# Side-chain replacements in a minibinder against a Clp R domain-containing protein

The target is a Clp R domain-containing protein from the FCB group.

Target sequence: MSLSEKSKALKGVAVAEARRLGHRYVGTEHLLLAVCLADDTRVRNALLSLDLDPDDLRSQVDAFLISSTKLESNEVIPVSPRALKALDNAALEAEEADAGKAEPEHVLLALMQDGEGVASRVLEVFGIDYASIRTALRGSG

Starting binder sequence: DEEDEDEDEDEEEEKEQMEEAIKEMKEWFIERIKIMIERYAGAGPKDREFALKLIEDLMRDFEDFYIAYLKYLLKQ

A model of the two together, with the target as the first chain:
């Protein structure tokens, strides 16, 4: 109910990215990769307004992450508490915005909400934080 | 009472699965930290500061998993 179909798909993509990279858990960094891969129009426009191509961002995040042997398709990869909290917070972002279900833009906002975690750390390299994304999303709208 | 014995078997299997998952995650985490240290050891101060912060973020994620596991064990 609280996540749109597009946002629900992000979790699956994040799991696939963790599996591809050989990572034993799904973190906020994998959700960030998923947001970039979703090519959501509002997210794309917001990032472009900050002079950041989503494909370049995805490549940079991927470059910070170290890969190893891909995990088997039958292995369960647990989602970290921080990543789960980000998904919950995305639903709250959407509810507070009276937007209905959470869209990828709300997931992106939630990833940066407290300024902590791997996703926020990587985005800091580009000078991006919660305030800048929120402003860009409002300007895109 | 019969419910208690069935619950005990399910809980033991769940505990074993959680223990293996935490062990594999810990081993993965230790190896990643080693690789990051090797990659950044000779880097400039700015890059080393970033690497330390990233390691701290990773450690917090593992800590959250481990605390959840400990809470589960304390309830057994």
């Amino acid at each position: 109910m609280s996540l749109s179909e597009k946002s629900k798909a992000l979790k699956g993509v994040a799991v696939a990215e963790a599996r591809r990279l050989g990572h034993r858990y799904v973190g906020t960094e994998h959700l960030l990769l998923a947001v970039c891969l979703a090519d959501d129009t509002r997210v794309r426009n917001a990032l472009l307004s900050l002079d950041l191509d989503p494909d370049d961002l995805r490549s940079q995040v991927d470059a910070f992450l170290i890969s190893s042997t891909k995990l088997e398709s039958n292995e369960v990869i647990p989602v970290s508490p921080r990543a789960l909290k980000a998904l919950d917070n995305a639903a709250l972002e959407a509810e507070e915005a009276d937007a209905g279900k959470a869209e990828p833009e709300h997931v992106l906002l939630a990833l940066m909400q407290d300024g902590e975690g791997v996703a926020s750390r990587v985005l800091e390299v580009f000078g991006i934080d919660y305030a800048s994304i929120r402003t860009a999303l409002r300007g895109s709208g | 009472d019969e419910e208690d014995e069935d619950e005990d078997e399910d809980e033991e299997e769940e505990k074993e699965q959680m223990e293996e998952a935490i062990k594999e995650m810990k081993e993965w985490f230790i190896e990643r930290i080693k690789i990051m240290i090797e990659r950044y050891a000779g880097a400039g101060p700015k890059d080393r500061e970033f690497a330390l912060k990233l390691i701290e973020d990773l450690m917090r994620d593992f800590e959250d998993f481990y605390i959840a596991y400990l809470k589960y064990l304390l309830k057994q």

All structures and binding effects described here are computed predictions, not experimental measurements.

## F50Y, D61K and F65I

In the starting binder, F50 rests against target F64, R121 and V125. Binder D61 lies on target Y25 near the like-charged E29, and binder F65 covers target Y25 and P78 through P81. Predicted affinity decreases sharply with these replacements. The variant cannot be placed reliably on the target, so contacts cannot show which is responsible.

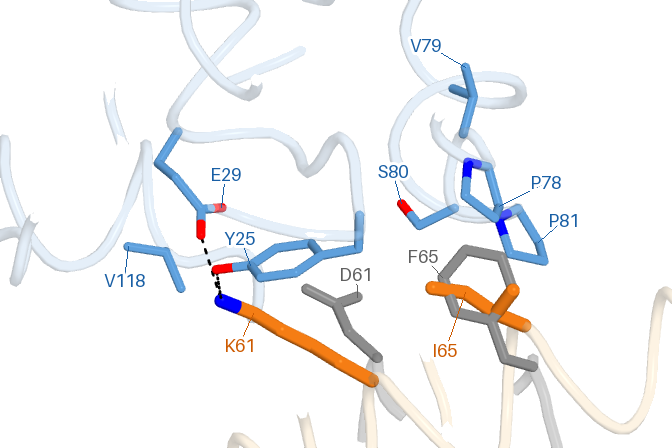
F65I and D61K near target Y25, E29 and P78 to P81, with old side chains gray, new ones orange and target residues blue. These views use one predicted model apiece and draw its polar contacts as dashes; the description keeps to bonds found in a majority of the models.

## M25R, M36H and K53R

Binder M25 touches target Y25, M36 touches target I66, and K53 lies along target R121 despite their shared charge. This variant is predicted to bind far more weakly, and no dependable complex emerges. Putting polar groups in place of both methionines may spoil nonpolar contacts. The starting binder remains the working design.

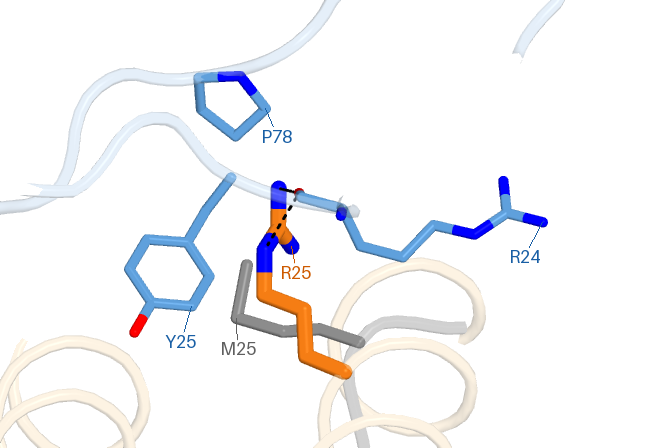
M25R beside target R24, Y25 and P78.

## W28F, F50L and L54I

Binder W28 lies across target H23, R24 and Y25 and hydrogen-bonds to the G22 backbone. On the second helix, F50 meets target F64, R121 and V125, and L54 meets V118 and R121.

The combination is expected to hurt binding. F28 keeps the ring contacts without the hydrogen bond, I54 trades target V118 for F64, and L50 reaches only F64. Thinner coverage of the target helix bearing R121 and V125 is a possible cause.

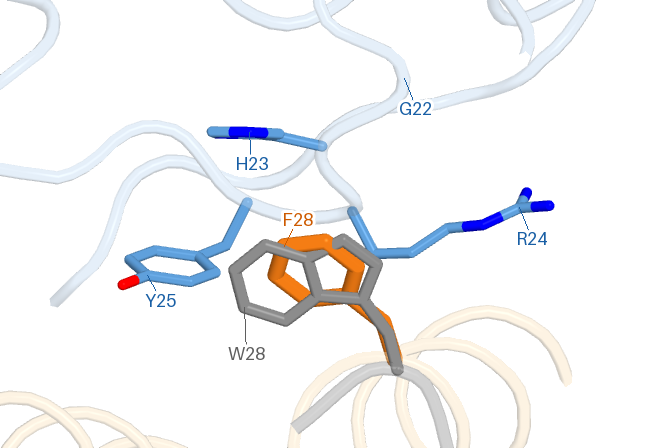
W28F against target G22, H23, R24 and Y25.

## W28F, L54I and D57S

The same replacements at 28 and 54 now accompany D57S. Binder D57 touches target G117 and V118 and forms a salt bridge with R121, but also sits near the acidic E116.

Predicted affinity increases, and all three replacements enter the working design. S57 hydrogen-bonds to the target E116 backbone and still touches V118, while F28 and I54 behave as in the previous variant. The different outcome therefore points to keeping F50, introducing S57, or both. Serine plausibly relieves repulsion from E116.

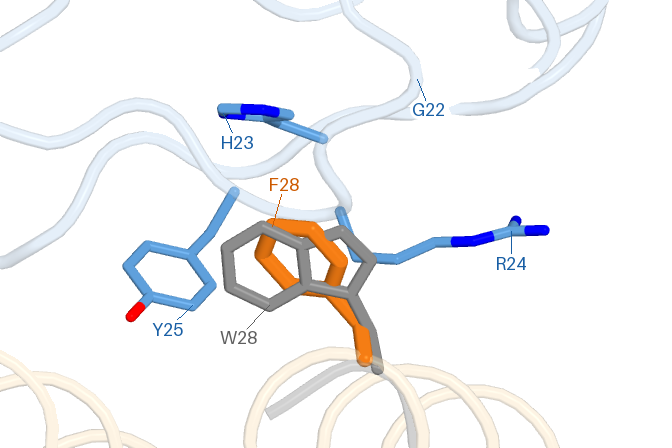
W28F alongside the target loop from G22 to Y25.

## I35W, R39W and S57Q

Binder I35 and R39 both contact target I66, and R39 also hydrogen-bonds to the F64 backbone. Binder S57 bonds to the target E116 backbone.

The variant is predicted to bind more weakly. Both tryptophans reach target F64, and Q57 hydrogen-bonds to E116 and the G117 backbone, but binder M36 and I54 lose touch with F64. The larger side chains may displace useful contacts as they make their own.

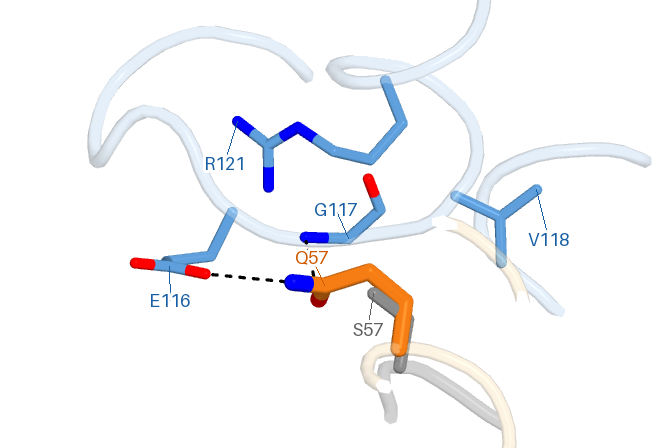
S57Q among target E116, G117, V118 and R121.

## R39E, I54E and L58E

Binder R39 meets target F64 and I66, I54 meets F64 and R121, and L58 rests on V118. Introducing glutamate at all three is expected to hurt greatly, and the binder's placement becomes uncertain. Burying carboxylates against largely nonpolar surface would carry a high desolvation cost, which is a likely explanation.

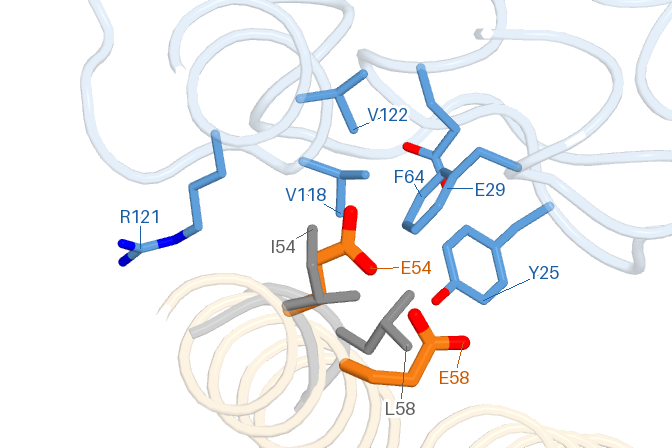
I54E and L58E near target F64, V118, R121 and V122, with the variant superimposed on the earlier design's pose.

## F28L, K53L and R60T

Binder F28 spans target H23 to Y25, K53 lies against target R121, and R60 forms a salt bridge with target E116.

A large decrease in predicted affinity follows. L28 retains only target R24, L53 stays on R121, and T60 gives up the salt bridge and merely grazes R82. Leucine may be too compact to cover the loop as the ring does, although the other replacements could contribute.

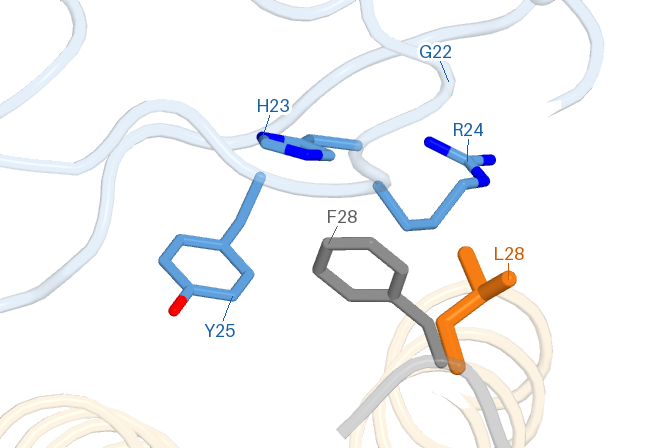
F28L facing target G22 to Y25.

## F28M, F50I and R60A

This variant again replaces F28, on target H23 to Y25, and R60, paired with target E116. It also replaces F50, which here contacts target F64 and V125.

Predicted affinity is essentially unchanged, and the working design is retained. M28 reaches target H23 and Y25, I50 keeps V125, and A60 loses the salt bridge, which thus appears dispensable in this setting. New contacts from binder R32 to target H23 and the L65 backbone may offset the losses.

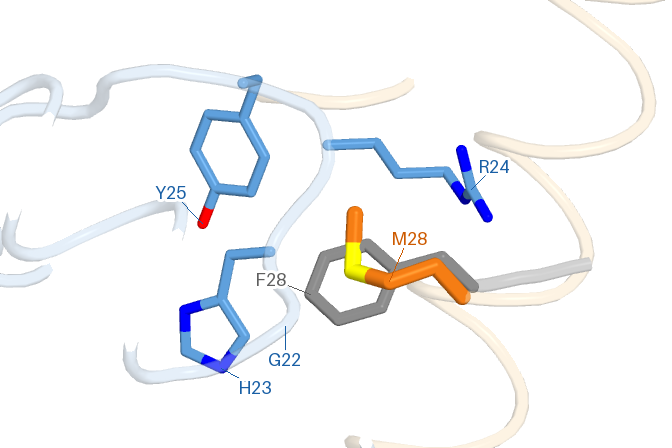
M28, introduced by F28M, beside target H23, R24 and Y25.

## E24S, M36Y and D47F

Binder E24 pairs with target R24 but lies near the like-charged E75. Binder M36 touches target F64, while D47 has no persistent partner.

Together these replacements are expected to help, and they are carried forward. Y36 rests on target I66 and hydrogen-bonds to the backbone of F64 and L65. F47 adds a contact with target F64, and S24 only brushes R24. The gain plausibly comes from aromatic coverage of the target's F64 to I66 segment, though relief of repulsion from E75 may also matter.

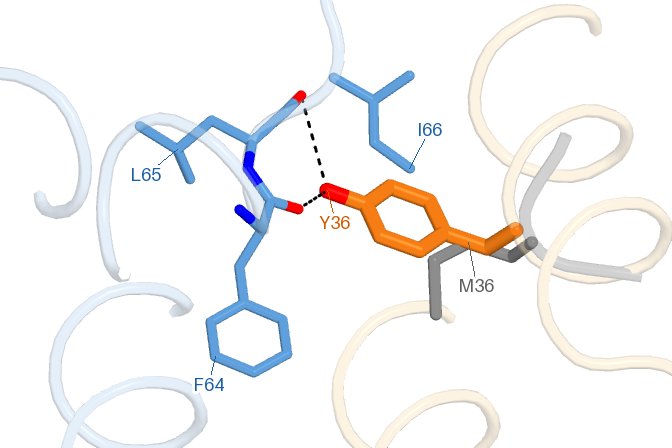
M36Y next to target F64, L65 and I66.

## R32G, K53N and L58F

Binder R32 now hydrogen-bonds to target H23, S68 and the backbone of L65 and I66. K53 lies along target R121 and forms a salt bridge with E124, and L58 contacts V118. Predicted affinity falls steeply, with no credible binding arrangement. Glycine removes the bonding side chain and tends to destabilize helices, and phenylalanine may crowd target V118.

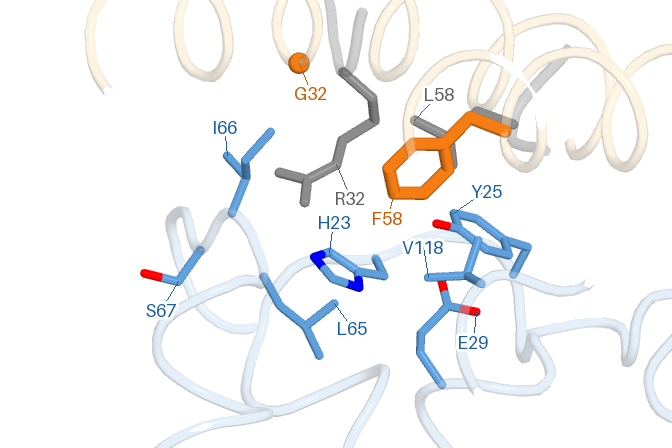
R32G and L58F with target H23, Y25, L65, I66 and V118.

## F28L, F50Y and D64Q

Binder F28 covers target H23 to Y25, F50 sits among target F64, R121, V122 and V125, and D64 touches target P81.

Much weaker binding is predicted. L28 loses target R24, and Y50 contacts only E124 and V125. Q64 keeps P81 and adds a hydrogen bond to the target R82 backbone. The tyrosine hydroxyl may suit the nonpolar site poorly, consistent with the first variant, but F28L has also accompanied a large loss before.

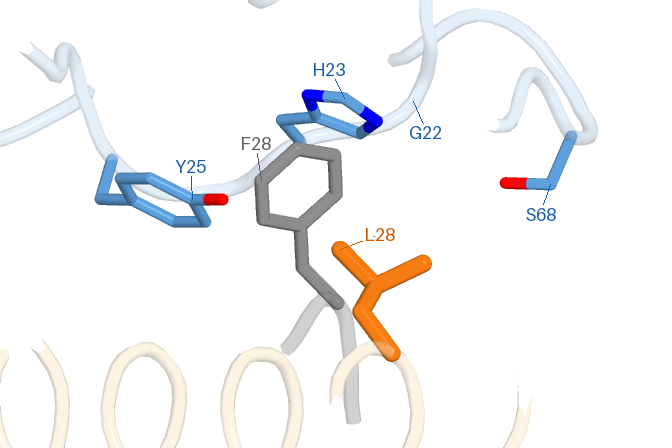
F28L near target G22, H23, Y25 and S68, with the old binder superimposed on the new pose.

## M25W, F29Q and Y40M

Binder M25 and F29 both contact target Y25, with M25 also reaching P78, whereas Y40 only skims target F64. These replacements are expected to hurt substantially and leave the complex without a trustworthy structure. Added bulk at 25 and the loss of a ring at 29 could both disturb the fit around target Y25.

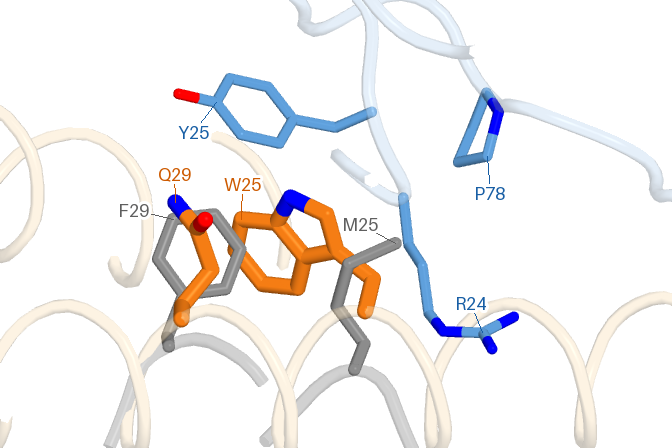
M25W and F29Q around target R24, Y25 and P78.

## F28L, F29Q and S57H

Binder F28 and F29 share target Y25, while S57 touches V118 and hydrogen-bonds to R121 and the E116 backbone. The variant is predicted to bind much more weakly and has no well-defined position. Removing both rings probably leaves target Y25 poorly covered, and histidine may be too large for the serine's site.

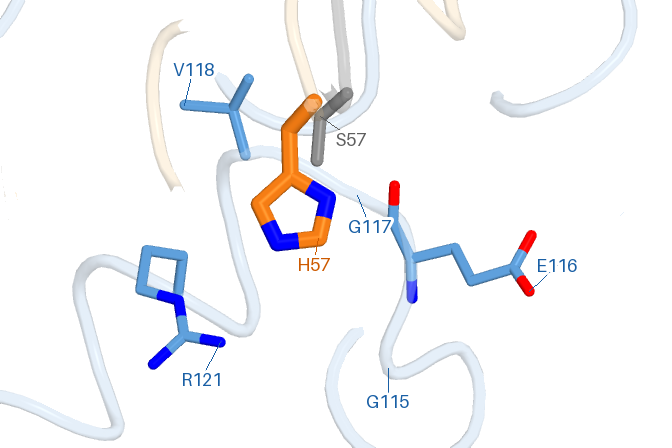
S57H near target G115 to V118 and R121.

## R32A, F50L and F65L

Binder R32 bonds to target H23 and the loop from L65 to S68. F50 contacts target F64, R121, V122 and V125, and F65 contacts Y25, P78, S80 and P81.

Predicted affinity decreases. A32 makes only a marginal contact with target I66, and L50 loses R121 and V122, while L65 of the binder keeps the partners of the phenylalanine. The contacts suggest positions 32 and 50 as the likelier causes.

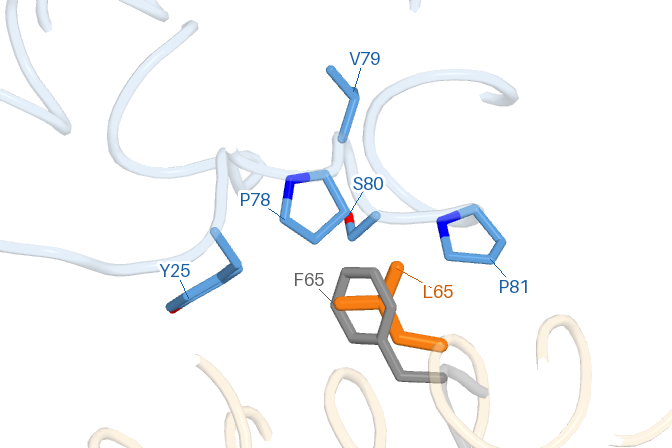
F65L against target Y25 and P78 to P81.

## Y36E, E56A and L58I

Binder Y36 lies on target I66 and bonds to the F64 and L65 backbone. E56 scarcely reaches target R121, and L58 rests on V118.

The variant shows a large drop in predicted affinity. E36 still touches target I66 but loses the hydrogen bonds, A56 has no stable contact, and I58 only grazes Y25 and V118. Glutamate cannot normally donate a hydrogen bond as tyrosine can, and the branching of isoleucine may loosen the fit at V118.

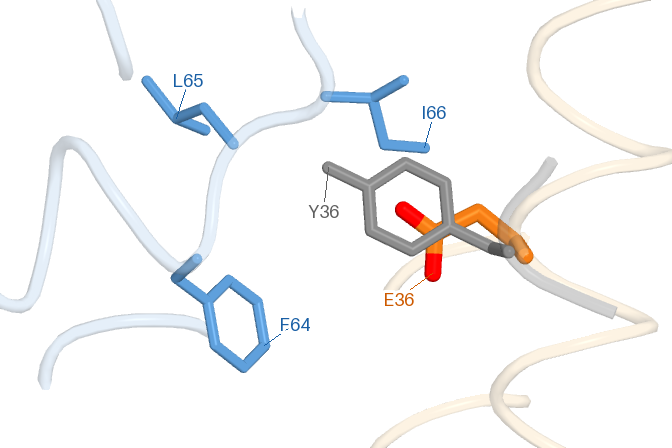
Y36E beside target F64, L65 and I66.

## A21R, M25L and R32Q

Binder A21 has no regular target contact, M25 touches target Y25 and P78, and R32 bonds to H23, S68 and the L65 and I66 backbone.

The variant is predicted to bind more tightly and becomes the working design. R21 reaches target P78, and L25 lies between R24 and P78. Q32 touches target I66 and bonds to its backbone, while binder F28 gains S68. Glutamine apparently preserves enough of the arginine's role, and better coverage of P78 may supply the gain, though no replacement is isolated.

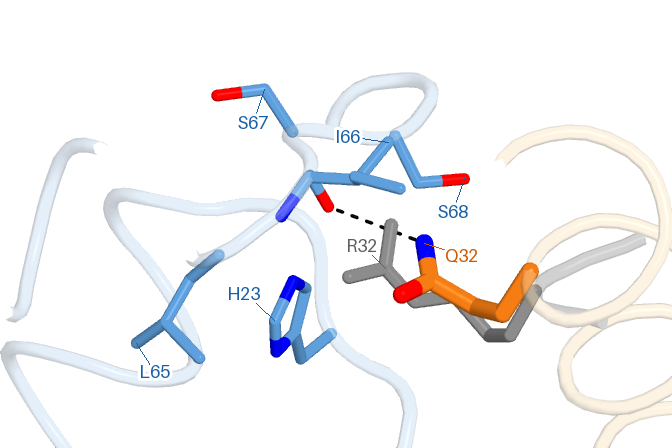
R32Q near target H23 and L65 to S68.

## Y36L, R60H and F65Y

Binder Y36 touches target I66 and bonds to the F64 backbone, R60 pairs with target E116, and F65 covers target Y25 and P78 to P81.

These replacements are expected to hurt. L36 contacts target F64 and I66 without a hydrogen bond, and H60 only brushes R82 and E116. Y65 gains bonds to the target backbone from P78 to S80, but binder L25, F47 and F50 lose P78, F64 and R121, respectively. The new bonds may not repay the lost contacts and the burial of a hydroxyl.

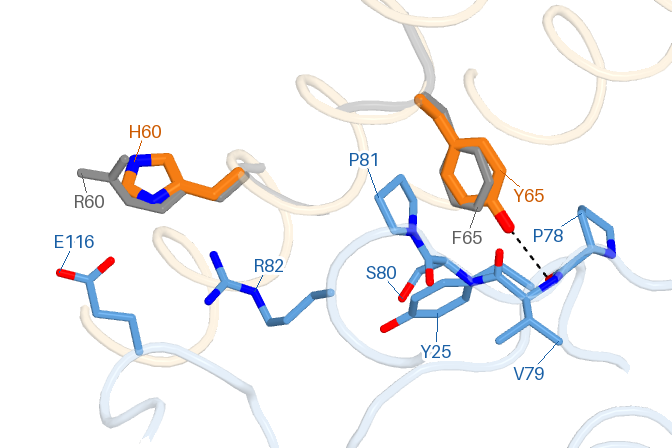
F65Y and R60H with target Y25, P78 to R82 and E116.

## What the predictions favor

The best design carries A21R, E24S, M25L, W28F, R32Q, M36Y, D47F, L54I and D57S. It is predicted to bind far more tightly than the starting binder, with a confidently modelled interface.

Final binder sequence: DEEDEDEDEDEEEEKEQMEERIKSLKEFFIEQIKIYIERYAGAGPKFREFALKIIESLMRDFEDFYIAYLKYLLKQ

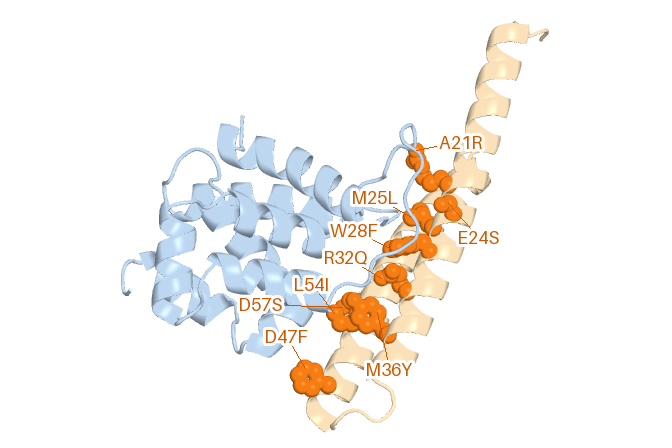
The final complex, with the target pale blue, the binder pale orange and side chains that differ from the start as orange spheres.

Because replacements were always made in groups, preferences at single positions remain inferences. Around target H23 to Y25 and P78 to P81, the predictions favor phenylalanine at binder positions 28, 29 and 65, with leucine at 25 and arginine at 21. Methionine appears tolerable at 28, whereas every variant with leucine there fares much worse.

Target F64 to I66 offers both nonpolar surface and exposed backbone. It favors tyrosine at binder position 36, phenylalanine at 47, isoleucine at 35 and a hydrogen-bonding side chain such as glutamine at 32.

The target helix from V118 to V125 favors nonpolar partners, namely binder F50, I54 and L58, flanked by K53 near target E124 and a small polar residue at 57 near E116. The salt bridge from binder R60 seems less essential.

The predictions argue against acids at binder positions 36, 54 and 58, tyrosine at 50, glutamine at 29, and glycine or alanine at 32. They also discourage extra bulk at 57 and 58, and tryptophan at 25, 35 or 39. Added hydrogen bonds do not ensure tighter predicted binding when nonpolar contacts are lost elsewhere.